Client: What is the target, and where is its site?

Consultant: It is subunit IIA of a PTS lactose/cellobiose transporter from Bombilactobacillus mellis. The site spans two helical stretches and the tail, mixing hydrophobic and charged side chains.

Client: The target sequence is: MDNKLITETAMKIIVHAGNARSLFHEIVKNNKQMDQELIINKIKEAEDELLKAHNIQTKLLQTEANGDKIVMTLLLSHAQDTLTEATMEEYVTKLFFNNREKIQ

My starting nanobody is: QVQLQESGGGLVQAGGSLRLSCAASGSTIRYYPVGWYRQAPGKEREFVAGIRSAGDTKYADSVKGRFTISRDNAKNTVYLQMNSLKPEDTAVYYCAVALGVPAIFINGGTDGIDYWGQGTQVTVSS

Predicted structure:
Amino acid sequence: MDNKLITETAMKIIVHAGNARSLFHEIVKNNKQMDQELIINKIKEAEDELLKAHNIQTKLLQTEANGDKIVMTLLLSHAQDTLTEATMEEYVTKLFFNNREKIQ
Amino acid sequence: QVQLQESGGGLVQAGGSLRLSCAASGSTIRYYPVGWYRQAPGKEREFVAGIRSAGDTKYADSVKGRFTISRDNAKNTVYLQMNSLKPEDTAVYYCAVALGVPAIFINGGTDGIDYWGQGTQVTVSS
């Protein structure tokens, strides 16, 4: 995989993971102004972004597993960090709302 | 801590139908993706169907058009309606909850599943 394609792939992961992070942050920050249906629909939007980022990540893993070399760059490393951060925010957001349900 | 209890399995003739239920307790599953997996004797556990909190679904190719996954968040329960059953559908069926959506929807594997039910046997006779 050439350096230009690695950069483009990393940027796509960053964009989708970043979008997911922003959506989860918005949900946690503004939850008091949201009913349950709105929260669930926002979670769907964030999950759609995470699915896009993870699909790109999966294609990278497949490319490497098929014998094509992938050179790790700082930008690709940042893309992995951003995806991990978004995944953690998904977990925290859902745990937060599950704890609210527990009270009911 | 989510506890999952499957029910609705049994013996059925080929072409018949069954409805599996997965009742969750200990915590709500409303915000988590939920899936059904199955394991035939001597085989690996395989993805059957998954459903997100918003109701979006995914199916294994082998069951598309025959099986329908649904959820009832008020009852904290997920269902698998299985129609036009074939002997190949014979397996132990497991309910599964993942804390993150990509585990169920990306590759249909078992990696990233956080909670499993005990399983319910489905046997389809020819």

Consultant: Numbering runs sequentially along each chain, without an antibody scheme. All structures and effects here are computed, not measured.

Client: What does T28L+D56Q do to the binder? In CDR1, T28 rests against target N98 and hydrogen-bonds to it through the backbone. In CDR2, D56 forms a salt bridge with target K44, near the like-charged D48.

Consultant: Predicted affinity decreases sharply, and no reliable pose emerges. Glutamine cannot keep the salt bridge and leucine may fit poorly, but their effects cannot be separated.

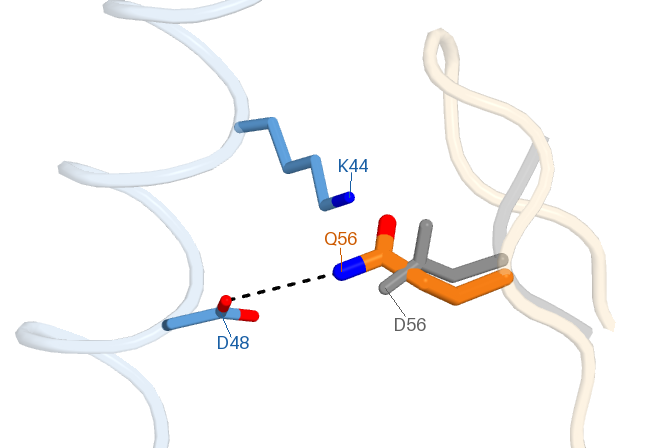
D56Q beside target K44 and D48, with the old side chain gray, the new one orange and target residues blue. The close-ups each come from a single predicted structure, whose polar contacts are dashed; the text follows the consensus of the predictions, so the two can differ.

Client: And R30K+R52L? In CDR1, R30 hydrogen-bonds to target Q36 and pairs with E101. In CDR2, R52 makes salt bridges to target E47 and D48.

Consultant: This is computed to be strongly unfavorable, with the placement uncertain. Lysine retains its charge, whereas leucine offers the acidic pair nothing, making R52L the likelier cause.

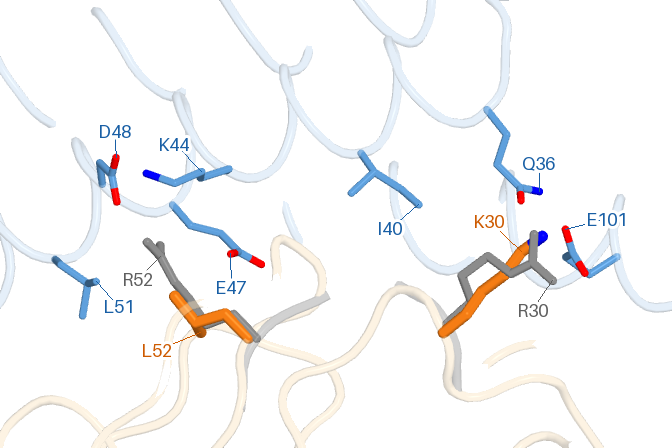
R30K and R52L, overlaid on the earlier pose, near target Q36, E47, D48 and E101.

Client: What about G100S+I106T in CDR3? G100 grazes target E90, while I106 lies against L51 and H54.

Consultant: The pair is predicted to boost binding and becomes the running best. S100 hydrogen-bonds to target E90, and T106 keeps H54 while bonding to N55. Both small hydroxyl side chains find polar partners, which may explain the gain.

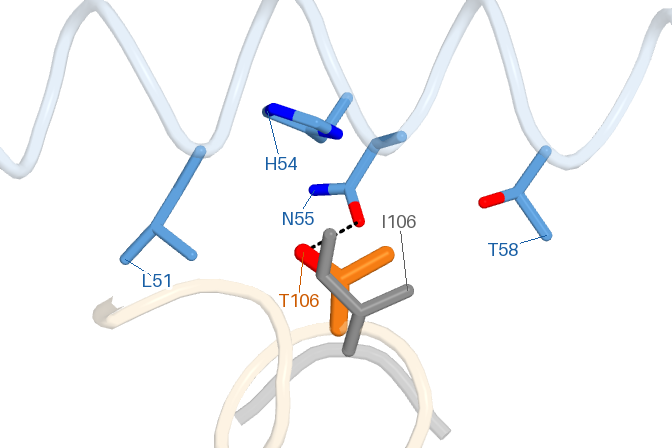
I106T with target L51, H54, N55 and T58.

Client: How does S27Q+Y31D fare in CDR1? S27 only brushes target N98. Y31 contacts target I40, I43, K94 and F97, and hydrogen-bonds to Q36 and E101.

Consultant: Predicted affinity decreases greatly, and the model cannot place the binder reliably. Aspartate would replace a ring with a negative charge beside a hydrophobic patch, a plausible cause, though S27Q may contribute.

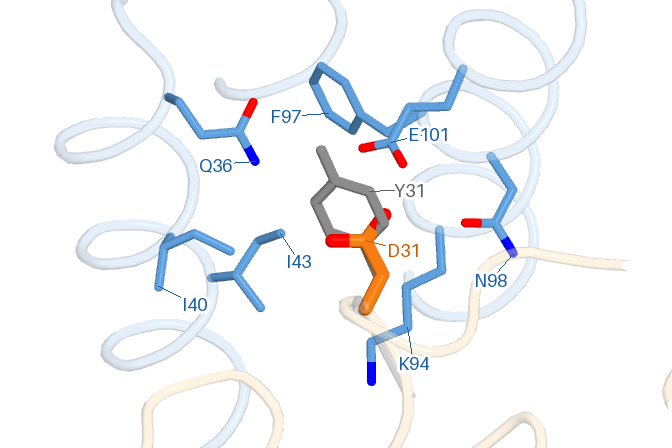
Y31D, overlaid on the earlier pose, among target I40, I43, F97 and E101.

Client: Consider T28N+V101A. T28 now engages target N98 and E101. In CDR3, V101 touches target E47 and L51, its backbone bonding to E90.

Consultant: That is predicted to diminish binding. The hydrogen bonds survive, but N28 fits less closely against its partners and A101 no longer reaches target L51. Reduced packing at either position could be responsible.

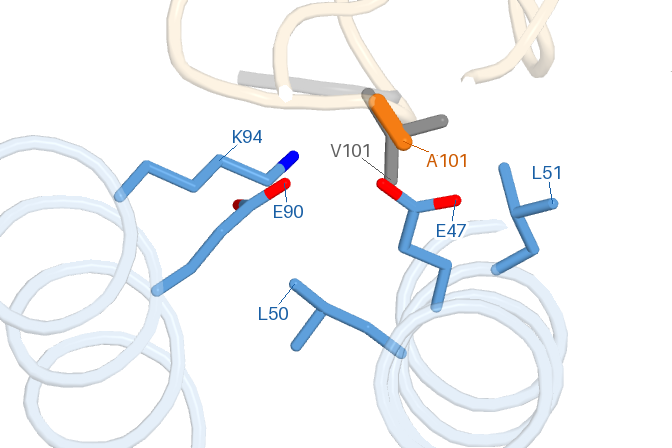
V101A near target E47, L51 and E90.

Client: What happens with Y32S+P102A? In CDR1, Y32 leans on target K94 and hydrogen-bonds to N98. In CDR3, P102 contacts target L50, L51 and H54.

Consultant: Predicted affinity increases, making this the running best. S32 keeps the N98 bond and A102 retains only H54. Binder Y31 gains target I39, and R52 and L99 gain hydrogen bonds, while T28 and S100 each lose one. Smaller side chains may let the loops settle differently, though the contacts give no clear explanation.

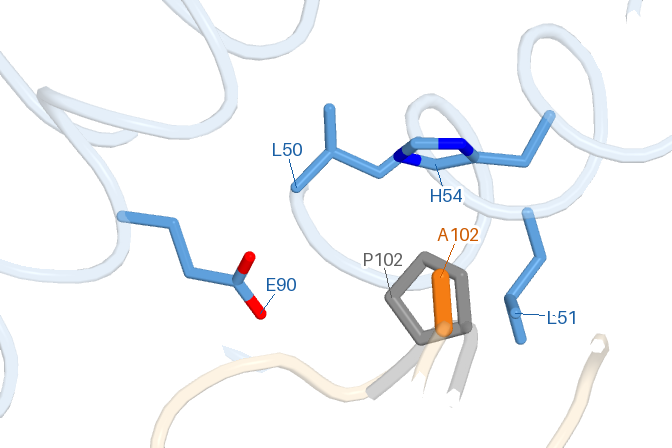
P102A beside target L50, L51 and H54.

Client: And R52V+S53Q in CDR2? R52 holds target E47, D48 and the K44 backbone, while S53 skims I40, I43 and E47.

Consultant: The variant is computed to be very unfavorable and yields no dependable pose. Valine cannot supply arginine's salt bridges, and glutamine may crowd the neighboring helix.

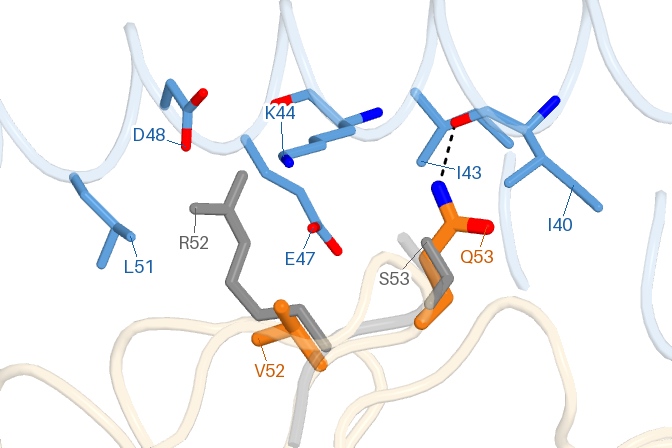
R52V and S53Q near target I43, K44, E47 and D48.

Client: What of V101F+F105R? Both CDR3 residues contact target L51, and V101 also meets E47 and E90.

Consultant: Predicted affinity decreases. F101 keeps E47 and the backbone bond to E90 but misses L51, and R105 finds no lasting partner. Losing hydrophobic cover over target L51 probably matters.

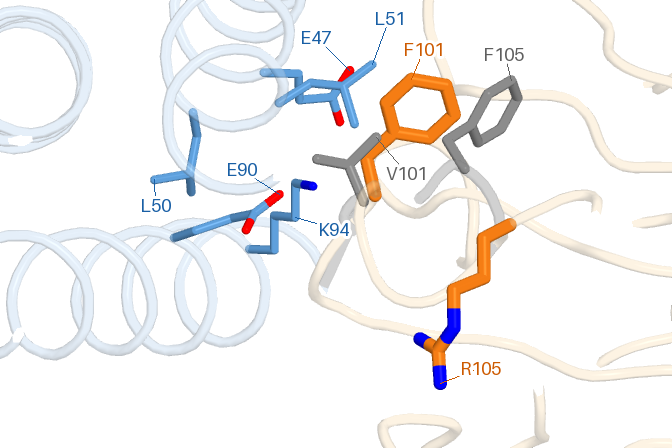
V101F and F105R around target E47, L51 and E90.

Client: How about S53K+V101N? S53 lightly touches target I40, I43 and E47, and V101 sits against E47 and L51.

Consultant: These changes are predicted to diminish binding severely, leaving the pose unresolved. Lysine may be too long here, and polar asparagine is probably a poor partner for target L51.

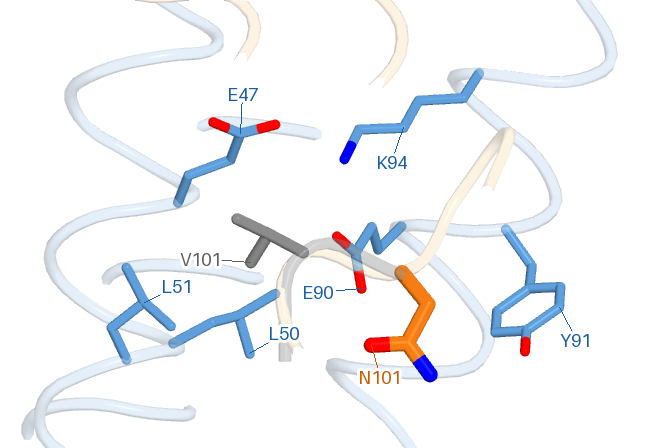
V101N, overlaid on the earlier pose, near target E47, L51 and E90.

Client: And I29L+R30S in CDR1? I29 scarcely reaches target N98, while R30 engages Q36 and E101.

Consultant: Predicted affinity is essentially unchanged, so the running best stays. L29 has no stable contact, and S30 still hydrogen-bonds to target Q36. The lost salt bridge to E101 therefore seems dispensable.

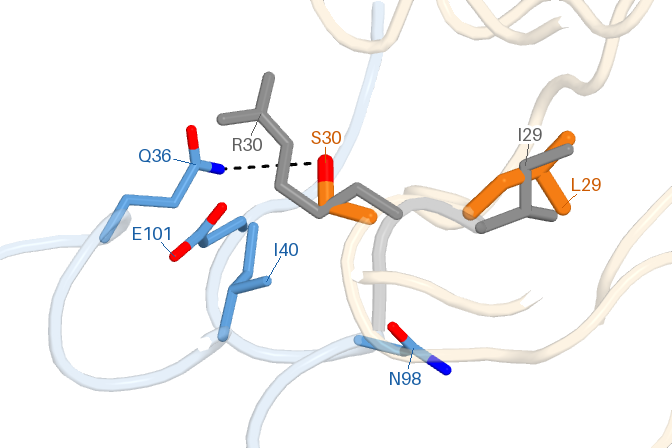
I29L and R30S near target Q36, N98 and E101.

Client: What does T28F+S100Y do? T28 nestles against target N98, E101 and I103, and S100 touches Y91.

Consultant: It is computed to be markedly unfavorable. F28 retains only N98, although Y100 adds T87 to Y91. A ring at 28 may fit the target's tail badly, but the bulk at 100 could also hurt.

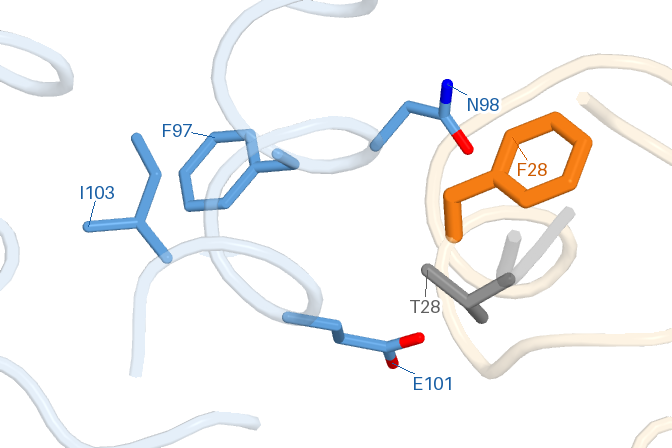
T28F with target F97, N98, E101 and I103.

Client: What about S53R+F105R? S53 sits at the fringe of target I40, I43 and E47, and F105 covers L51.

Consultant: Predicted affinity decreases steeply, with no trustworthy pose. The earlier variant containing F105R keeps its pose, so suspicion falls on S53R, perhaps through crowding or repulsion from target K44.

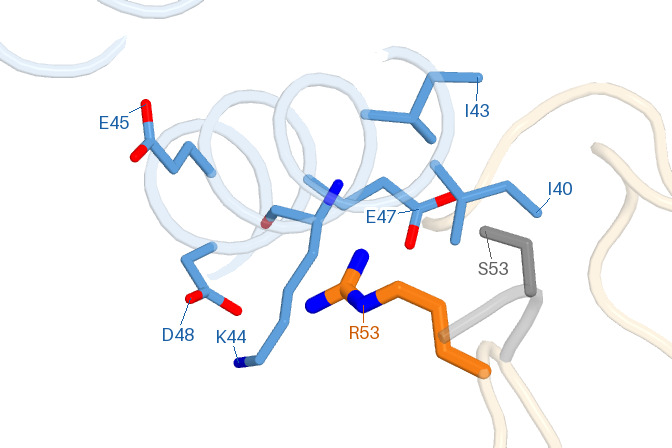
S53R, overlaid on the earlier pose, near target I40, I43, K44 and E47.

Client: And T28S+S32T? T28 contacts target N98, E101 and I103, and S32 hydrogen-bonds to N98.

Consultant: The swap is computed to be about neutral and is not carried forward. S28 keeps those partners and adds a hydrogen bond to E101, while T32 preserves the N98 bond. Serine and threonine appear interchangeable here.

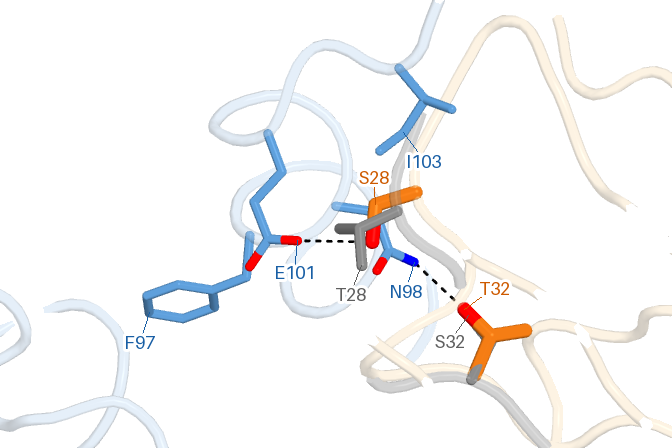
T28S and S32T beside target N98, E101 and I103.

Client: How does S100T+D114E fare in CDR3? S100 rests on target Y91, which D114 hardly reaches.

Consultant: This is computed to be favorable and becomes the running best. T100 contacts target T87, E90 and Y91, and E114 lies against Y91 and hydrogen-bonds to it. Threonine's extra methyl and glutamate's longer reach may both improve the fit.

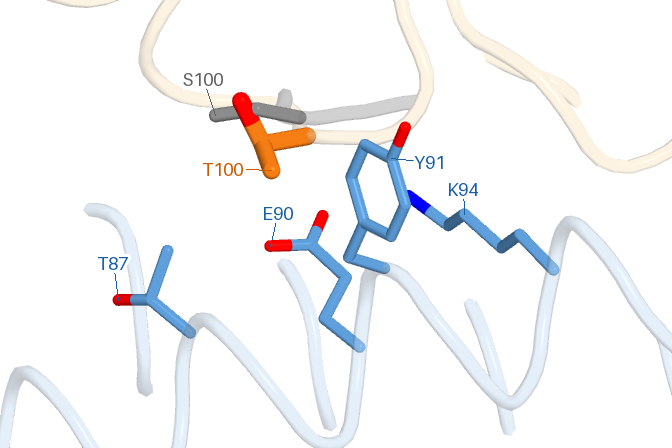
S100T among target T87, E90, Y91 and K94.

Client: Consider G26L+P33N in CDR1. G26 shares a backbone hydrogen bond with target I103, and P33 just brushes E47 and K94.

Consultant: Together they are predicted to diminish binding. N33 bonds to target E47, but L26 loses the I103 bond. Binder T28 also loses its backbone bond to E101, and framework N76 leaves I103. Glycine's flexibility may be what lets CDR1 follow the tail, though P33N could also reshape the loop.

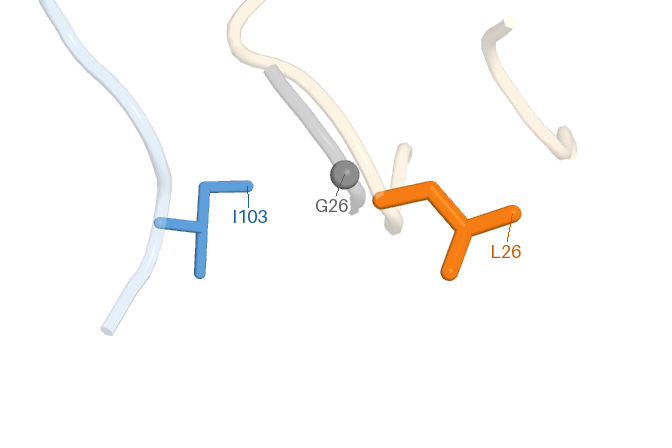
G26L beside target I103.

Client: And S27P+R52Y? S27 now hydrogen-bonds to target N99, and R52 engages E47, D48 and the K44 backbone.

Consultant: Predicted affinity decreases substantially. P27 loses the N99 bond. Y52 reaches target L51 but forfeits both salt bridges, and a new bond from binder S53 to E47 apparently cannot compensate. Every variant replacing R52 fares badly, suggesting its charge matters, though each carries a second change.

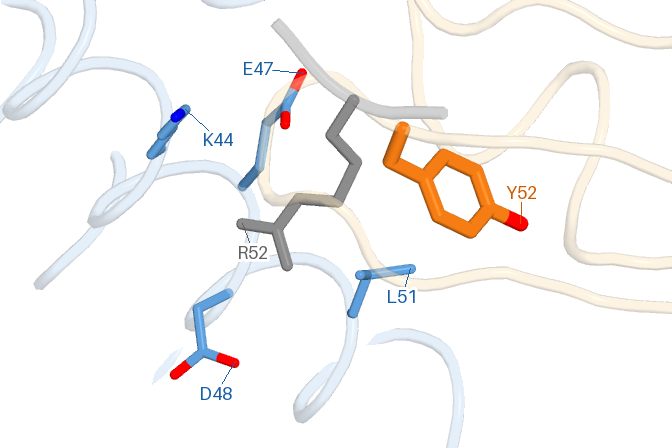
R52Y with target K44, E47, D48 and L51.

Client: Which design is best overall?

Consultant: The one carrying Y32S+G100T+P102A+I106T+D114E. Its modelled interface is confident, and its predicted affinity is far above the start's.

Its sequence is: QVQLQESGGGLVQAGGSLRLSCAASGSTIRYSPVGWYRQAPGKEREFVAGIRSAGDTKYADSVKGRFTISRDNAKNTVYLQMNSLKPEDTAVYYCAVALTVAAIFTNGGTDGIEYWGQGTQVTVSS

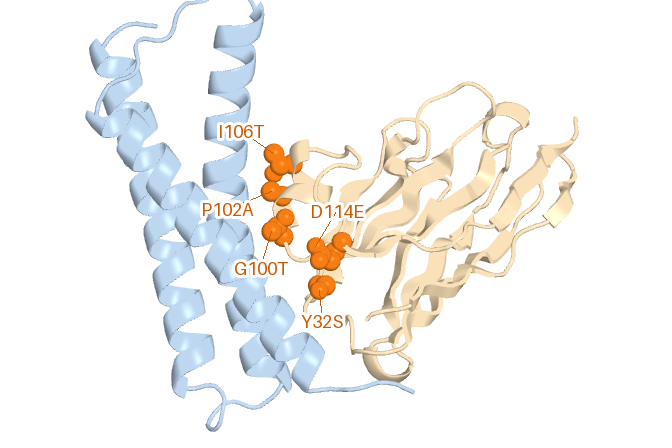
The final complex, with the target pale blue, the binder pale orange and side chains differing from the start as orange spheres.

Client: So what does this target want from a binder?

Consultant: Because the changes come in pairs, single-position preferences are inferences. In CDR1, the predictions favor an aromatic Y31 over target I39, I40, I43 and F97, glycine at 26 alongside the tail, and serine or threonine at 28 and 32 near target N98. Positions 29 and 30 look more forgiving.

In CDR2, they favor R52 facing target E47 and D48, a small residue at 53, and probably D56 opposite K44.

In CDR3, they favor hydrophobic V101 and F105 against target L51, compact A102 and T106 at H54, and T100 and E114 around Y91.

They argue against removing the charge at binder position 52, placing an acid at 31, putting long or bulky side chains at 26, 28, 53 or 100, and uncovering target L51.